# Side-chain substitutions in a minibinder against a DUF5615 protein

The target is a DUF5615 domain-containing protein from Azospirillum.

Target sequence: MFFLLDENVAKCCAEPTPVYTAQRSIHVEGLGPQAPDLDIFRFVLAAGCILVTKDGDDFESIMREWGEPVPMVVFPGATRAAEQRSLLLRAAAIIEDEVRQAPVRQFTFDGDGTLVSYDF

Starting binder sequence: NEDVEEFERLIDEFESKVKEAAASGSVDLKDVRRAFAEAFQAYVRALRSADSPETRERVKRLMQRLPSIVIEAMRA

The predicted pose of the binder on its target:
């Protein structure tokens, strides 16, 4: 499954890996730098992919107003760049499997870096 | 490479269908999601089958087209 990385996610998360496929929203022609959160959300909804962001609250508000959620992974606010990539490398397969079974799941990480599913 | 040719074919087909639907004002998001998922699955197979750095790079360039087709569908 494809991960779309919001602008605030570390660029190293998009570095090639056999574990997952991701692209930064700033590199998607038609989104680009400073794309409104609504446009990023609409892309994720239209593609049926997984959103990755540090701004979970912003996208939760959009999902609530739009009435249709998308699968989302939220990094805790202070998560450093190398840690973001490490967390995705460990969790991507689990996230993809859970989204295939229940496509509107939301995920974050606790203080120990353990994947946590939540509903909003 | 049969998997690479299939991936390129699915991308071309997805793009053509989006352009037709956009021109007629009738883009259906369920069709877009289905076509994206099919093309992405073909990407994964093509990448696994790629037997040279050149073939792998071609597959990655083809993949770059996939998000742009979604953007075109969104604008319709």
């Amino acid at each position: 499954m494809f991960f779309l990385l919001d602008e605030n996610v570390a660029k190293c998360c998009a570095e090639p890996t056999p574990v997952y496929t991701a692209q930064r929203s700033i590199h998607v022609e038609g989104l680009g730098p400073q794309a409104p959160d609504l446009d990023i959300f609409r892309f994720v909804l239209a593609a049926g992919c997984i959103l990755v962001t540090k701004d979970g609250d912003d996208f939760e508000s959009i999902m609530r107003e739009w009435g249709e959620p998308v699968p989302m992974v939220v990094f805790p606010g202070a998560t450093r760049a190398a840690e973001q990539r490490s967390l995705l490398l460990r969790a991507a397969a689990i996230i993809e499997d859970e989204v295939r079974q229940a496509p509107v799941r939301q995920f974050t990480f606790d203080g120990d870096g353990t994947l946590v599913s939540y509903d909003f | 490479n049969e998997d690479v040719e299939e991936f390129e074919r699915l991308i071309d087909e997805f793009e053509s269908k989006v352009k037709e639907a956009a021109a007629s004002g009738s883009v259906d998001l369920k069709d877009v999601r289905r076509a994206f998922a099919e093309a992405f699955q073909a990407y994964v197979r093509a990448l696994r089958s790629a037997d040279s750095p050149e073939t792998r790079e071609r597959v990655k360039r083809l993949m770059q087209r996939l998000p742009s087709i979604v953007i075109e569908a969104m604008r319709a």

All structures and binding outcomes described here are predicted by computation, and none has been measured.

## Where binder helices 2 and 3 meet the target

By the model's reckoning, the R33L/P67H mutant is a far weaker binder than the starting design. Binder Arg33, on helix 2, donates a hydrogen bond to the backbone of target Leu45, rests against Gly48 and forms a salt bridge with Glu68. Leucine can make neither polar interaction. On helix 3, histidine brings a polar ring to where Pro67 meets the target's nonpolar Val28 and Phe43. The mutant has no reliable bound structure, and either substitution could be responsible.

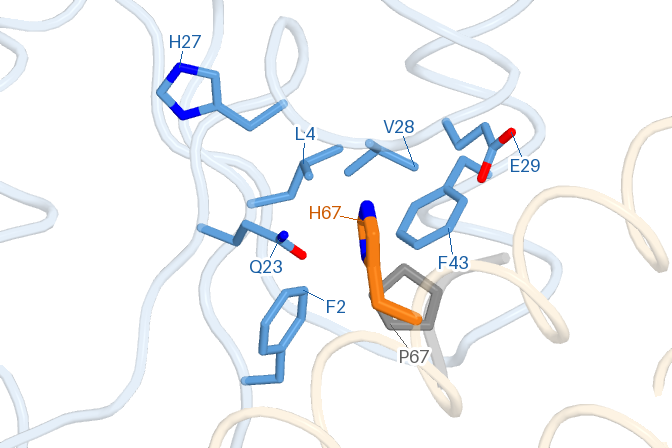
P67H laid onto the earlier design's pose near target Val28 and Phe43, with the old side chain gray, the new one orange and target residues blue. Dashes in these pictures mark polar contacts in a single prediction; only those that persist from model to model count as bonds in the text.

Scoring of M63S/I71M places it far below the starting design, which remains the working design. Binder Met63 lies against target Phe2, while Ile71 touches target Val28, Gly30, Leu31 and Phe43. No convincing complex emerges, perhaps because serine is too short to cover Phe2, or because flexible methionine fits less snugly than branched isoleucine.

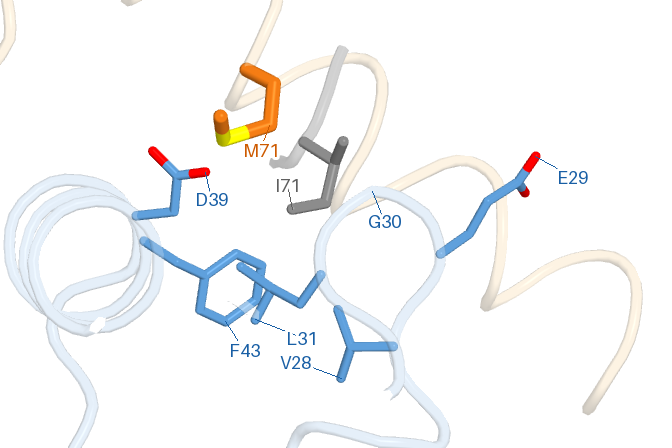
I71M with target Val28, Gly30, Leu31 and Phe43.

Predicted binding after R33V/F36E is much weaker, and the binder's placement becomes uncertain. Valine gives up the polar contacts of Arg33. Glutamate puts a charge where binder Phe36 lies against target Phe2 and Ala47, and burying an unpaired charge is generally costly.

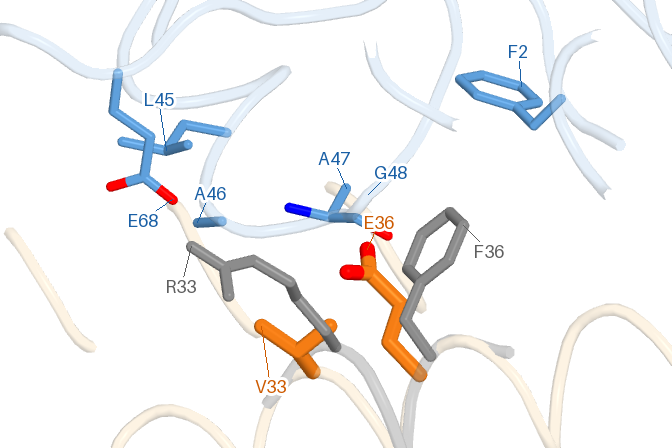
R33V/F36E laid onto the earlier pose near target Phe2, Leu45, Ala47 and Glu68.

Upon F36T/I71L, the complex is expected to form far less readily, and no dependable arrangement is found. Threonine offers target Phe2 much less surface than the Phe36 ring does. Leucine keeps position 71 nonpolar but moves its branch point, which may alter the fit against target Val28 and Phe43. The two effects cannot be separated.

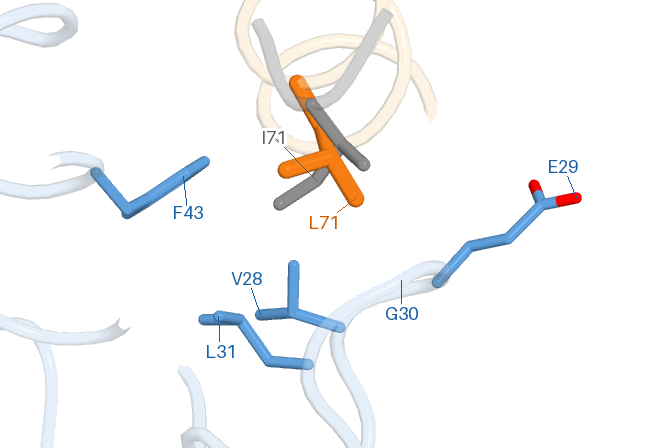
I71L with target Val28, Gly30, Leu31 and Phe43.

## The surfaces around target Thr21, Arg42 and Phe43

The model rates L47R/M74I a stronger binder than the working design. Binder Leu47 has no lasting contact with the target, whereas the longer, polar arginine reaches target Thr21 with a hydrogen bond. Ile74 retains methionine's backbone hydrogen bond and packing with target Arg42, though it loses Phe43, and binder Arg75 now leans on target Gly30. The new contacts may outweigh that loss, but neither substitution can be credited alone. Both are carried forward.

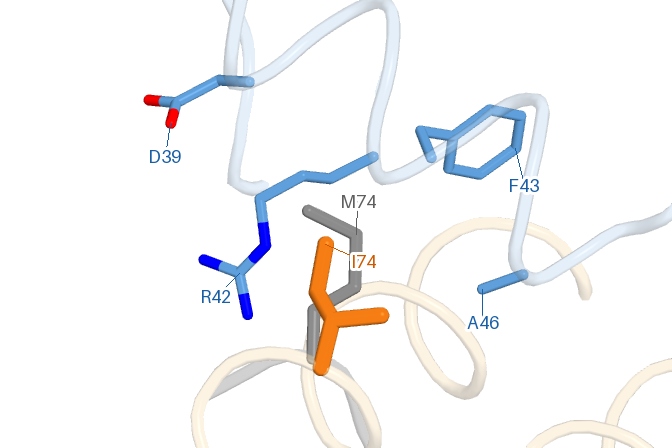
M74I with target Asp39, Arg42, Phe43 and Ala46.

F36Y/F40Y scores far below the new working design and yields no trustworthy complex. Binder Phe36 contacts target Phe2 and Ala47, and Phe40 contacts target Met1, Phe2 and Thr21. Tyrosine adds only a hydroxyl to each ring tip, so at least one site may lack the room or the hydrogen-bonding partner for it.

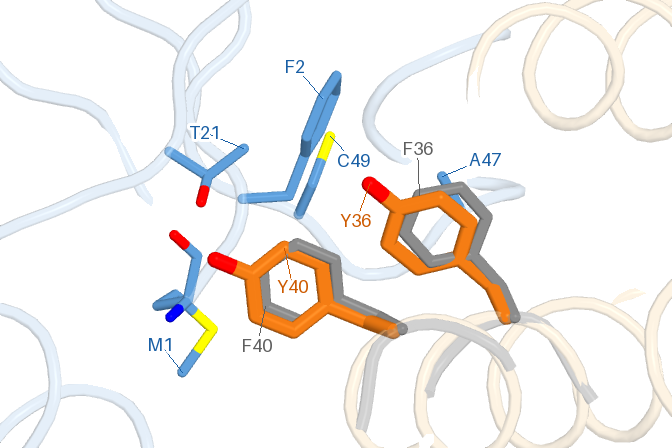
F36Y/F40Y laid onto the earlier pose near target Met1, Phe2, Thr21 and Ala47.

Binding after P67L is computed to be much weaker. Binder Pro67 sits against target Val28 and Phe43, and nonpolar leucine would seem a reasonable match for both. Yet the mutant cannot be placed with confidence, and the contacts do not explain why.

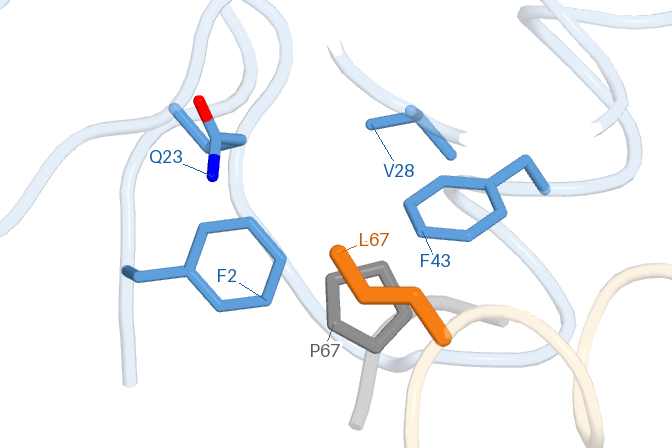
P67L with target Phe2, Gln23, Val28 and Phe43.

With F40H, the modelled complex forms more readily. Histidine preserves phenylalanine's packing against target Met1, Phe2 and Thr21 and adds a hydrogen bond to Thr21. A flat ring containing nitrogen appears well suited to this border between nonpolar and polar groups. Binder Arg47 trades its bond to Thr21 for one to the backbone of target Thr17, and Ile74 gains contact with target Phe43 and Ala46. His40 joins the working design.

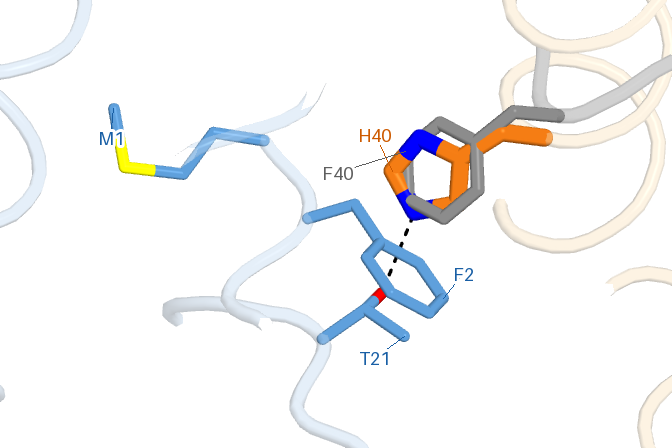
F40H with target Met1, Phe2 and Thr21.

## The length of helix 2 and its neighbors on helix 3

By the model's estimate, R33I/R47L binds far more weakly than the working design, with no well-defined position on the target. Isoleucine cannot replace the bonds from Arg33 to target Leu45 and Glu68, and leucine forfeits the bond from Arg47 to target Thr17. Since the starting design forms a complex with Leu47, position 33 is the likelier cause.

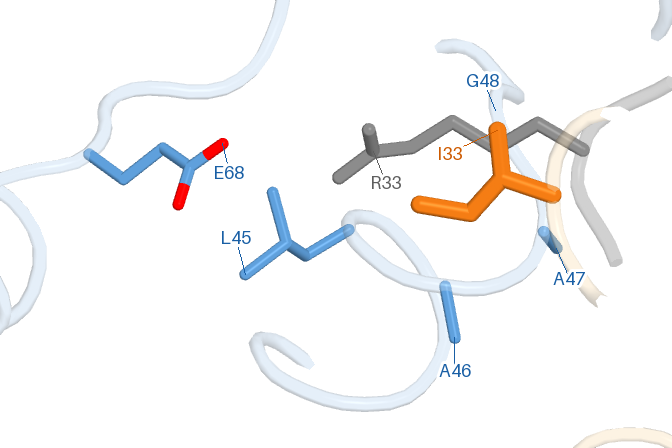
R33I with target Leu45, Gly48 and Glu68.

Scoring puts H40L below the working design. Leucine still touches target Phe2 and Thr21, but loses both the contact with Met1 and the hydrogen bond to Thr21. Together with the phenylalanine comparison, this suggests that nonpolar bulk serves position 40 less well than a compact ring that can also hydrogen-bond.

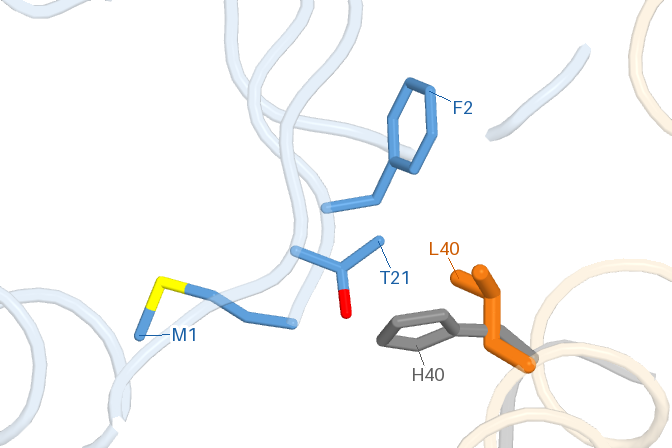
H40L with target Met1, Phe2 and Thr21.

Predicted binding after R33F/P67Y is far weaker, and no clear binding mode remains. Phenylalanine offers no charge to target Glu68 and no donor to the Leu45 backbone. Tyrosine is much larger than binder Pro67 and might also crowd target Val28 and Phe43.

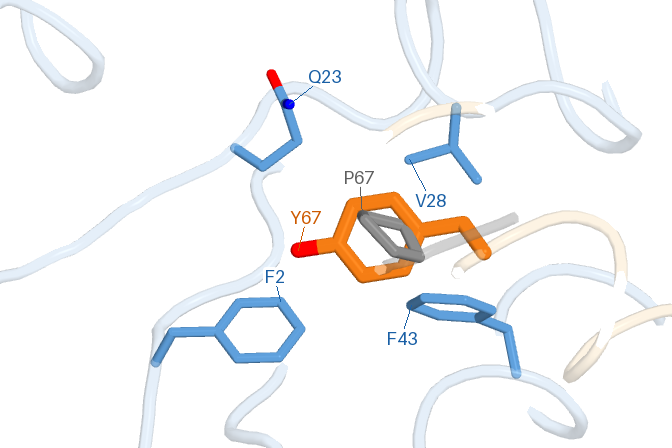
P67Y with target Phe2, Gln23, Val28 and Phe43.

Upon Y43Q/R75T, the complex is expected to form about as readily as before. Binder Tyr43 rests on target Thr21, which glutamine only grazes, and threonine loses Arg75's packing and backbone hydrogen bond with target Gly30. Elsewhere, binder Arg47, Met63 and Ile74 lose contact with target Thr17, Phe2 and Phe43, respectively. These interactions appear to contribute little here, so a visible contact need not be an important one. The working design is unchanged.

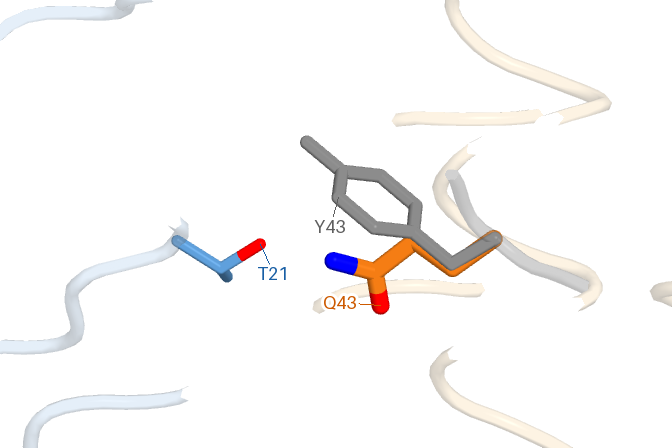
Y43Q with target Thr21.

The model judges R33Q/V70S a much weaker binder and cannot settle on its placement. Glutamine can donate hydrogen bonds, but it is shorter than arginine and cannot form a salt bridge with target Glu68. Serine, meanwhile, puts a small polar group where binder Val70 meets a nonpolar patch that includes target Phe43 and Ala47.

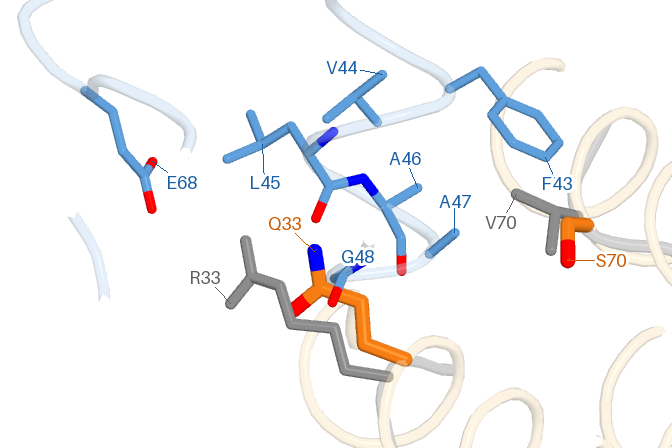
R33Q/V70S laid onto the earlier pose near target Phe43, Leu45, Ala47 and Glu68.

R33E/P67M scores far below the working design, again without a credible complex. Reversing the charge at position 33 would turn attraction to target Glu68 into repulsion. That plausible penalty obscures whether methionine could replace binder Pro67 against target Val28 and Phe43.

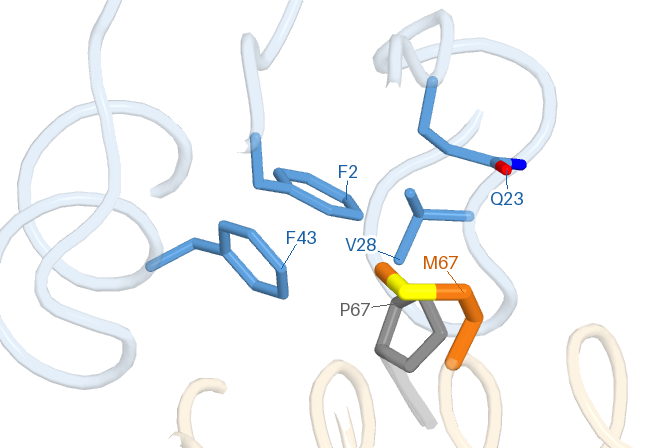
P67M laid onto the earlier pose near target Phe2, Gln23, Val28 and Phe43.

## The pocket beside target Val28

Binding after S16R/P67L is predicted to be stronger. Position 16, on binder helix 1, makes no sustained target contact as either serine or arginine. Leu67 keeps proline's contacts with target Val28 and Phe43 and extends to Phe2 and Gln23. Binder Gln64 gains a hydrogen bond to target Gln23 and Leu29 gains contact with target Leu45, while Arg47 loses its bond to target Thr17. Both substitutions enter the working design.

Fuller packing is a tempting explanation, but P67L alone scored far lower in the earlier background, which had Ser16 and Phe40. Any benefit of leucine therefore seems to depend on Arg16, His40 or both, in a way the contacts do not reveal.

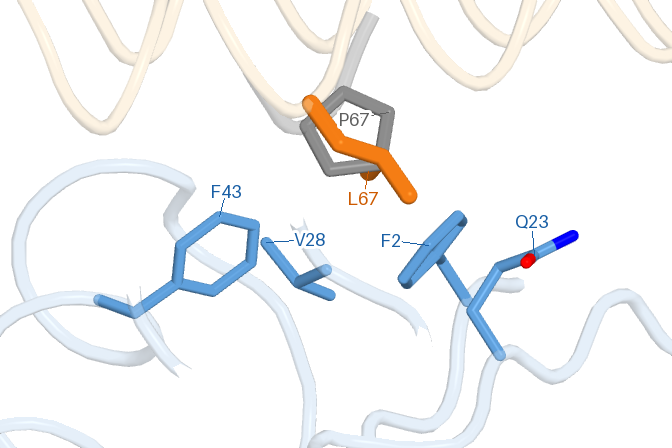
P67L with target Phe2, Gln23, Val28 and Phe43.

With Y43H/L67T, the modelled complex forms far less readily. Histidine only brushes target Thr21, on which binder Tyr43 packs. Threonine retains target Phe43 but loses Phe2, Gln23 and Val28. Binder Gln64 and Ile71 also part from target Gln23 and Gly30, respectively, although Arg47 regains target Thr17. Because a similar loss at binder position 43 was tolerated earlier, the smaller, more polar residue at 67 is the likelier cause.

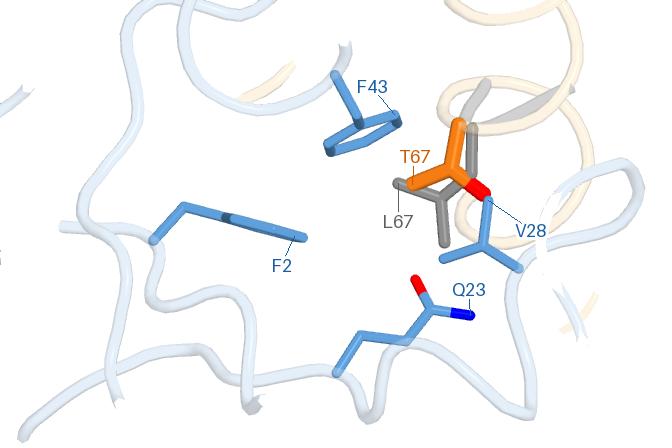
L67T with target Phe2, Gln23, Val28 and Phe43.

## The region around target Ala46

By the model's reckoning, K30S is about as good a binder as the working design. Neither lysine nor serine at this helix 2 position stays in contact with the target, which probably explains why removing the charge matters so little. Lys30 is retained.

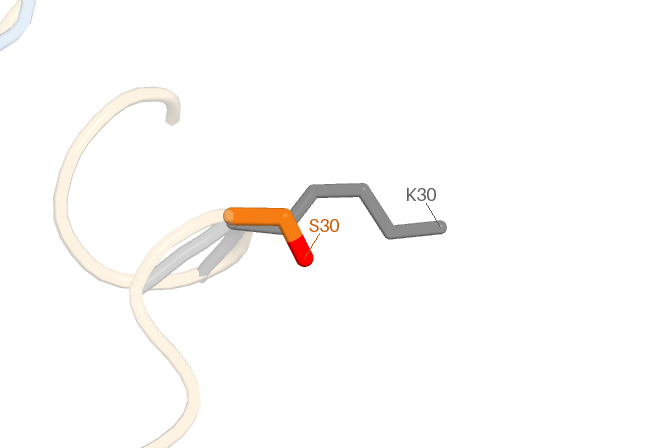
K30S, with no target residue close enough to be drawn.

Scoring of R33M/V70I places it far below the working design, and its bound structure is unresolved. Methionine mimics arginine's long stem but lacks the charged tip that engages target Leu45 and Glu68. Isoleucine adds a carbon where binder Val70 meets target Phe43 and Ala47. Crowding is possible, though the loss of Arg33 might suffice.

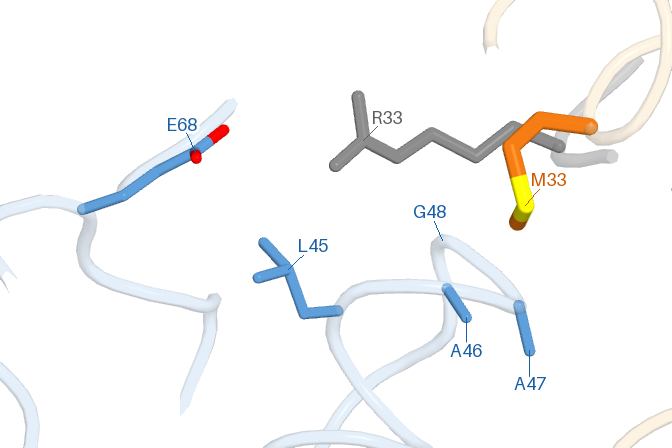
R33M laid onto the earlier pose near target Leu45, Gly48 and Glu68.

Computed binding after V32G/I74M is about the same. Glycine removes binder Val32's marginal contact with target Ala46. Met74 keeps the backbone hydrogen bond to target Arg42 and the packing on Arg42 and Phe43, while exchanging Ala46 for Leu31 and Asp39. Binder Leu29, Gln64 and Leu67 lose contact with target Ala46, Gln23 and Phe43, respectively. Gains and losses may roughly cancel, and neither substitution is kept.

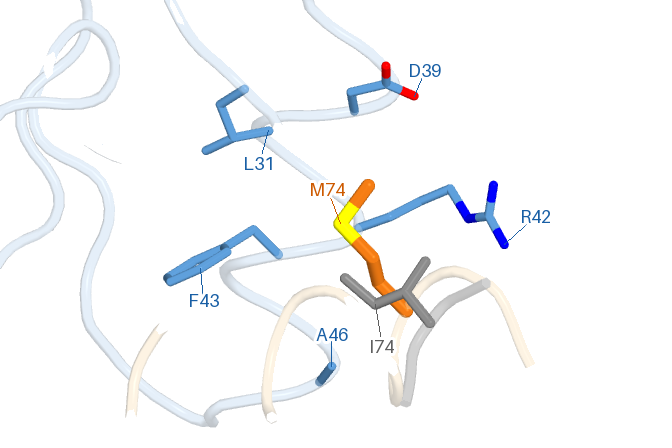
I74M with target Leu31, Asp39, Arg42, Phe43 and Ala46.

## The interface as a whole

The best design carries S16R/F40H/L47R/P67L/M74I. It is predicted to bind far better than the starting design, and its interface is modelled with confidence.

Final binder sequence: NEDVEEFERLIDEFERKVKEAAASGSVDLKDVRRAFAEAHQAYVRARRSADSPETRERVKRLMQRLLSIVIEAIRA

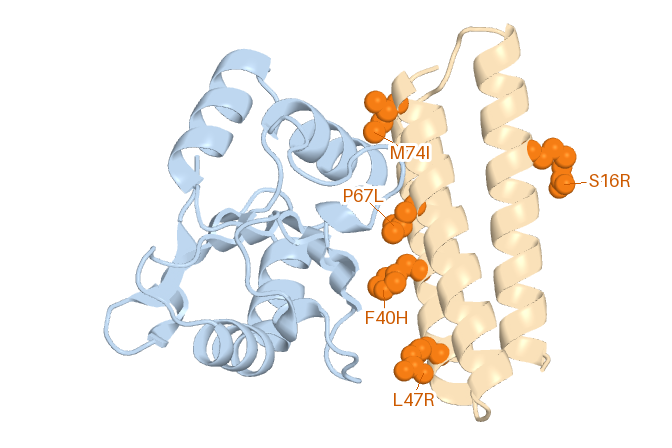
The final complex, with the target pale blue, the binder pale orange and the side chains that differ from the start as orange spheres.

The predictions favor a nonpolar center on binder helices 2 and 3, with Phe36 against target Phe2 and Ala47, and with Val70 and Ile71 around target Phe43. Leu67 spans target Phe2, Gln23, Val28 and Phe43, but is favored only in the design that also has Arg16 and His40. Position 74 appears to accept either isoleucine or methionine beside target Arg42.

At the edges, the predictions favor specific polar partners. His40 combines ring packing with a hydrogen bond to target Thr21 and outperforms both phenylalanine and leucine. Arg33 supplies a long, positive side chain for target Glu68 and the Leu45 backbone. Every mutant lacking it scores far lower, although each also carries a second substitution. Binder positions 30, 32, 43 and 75 seem more tolerant of the changes tried.

On this evidence, a designer should avoid removing or reversing the charge at 33, introducing small or polar residues at 36, 63, 67 and 70, and assuming that similar side chains are interchangeable in the center. Most of these cautions rest on paired substitutions, and a substitution disfavored in one background can appear in a favored design in another.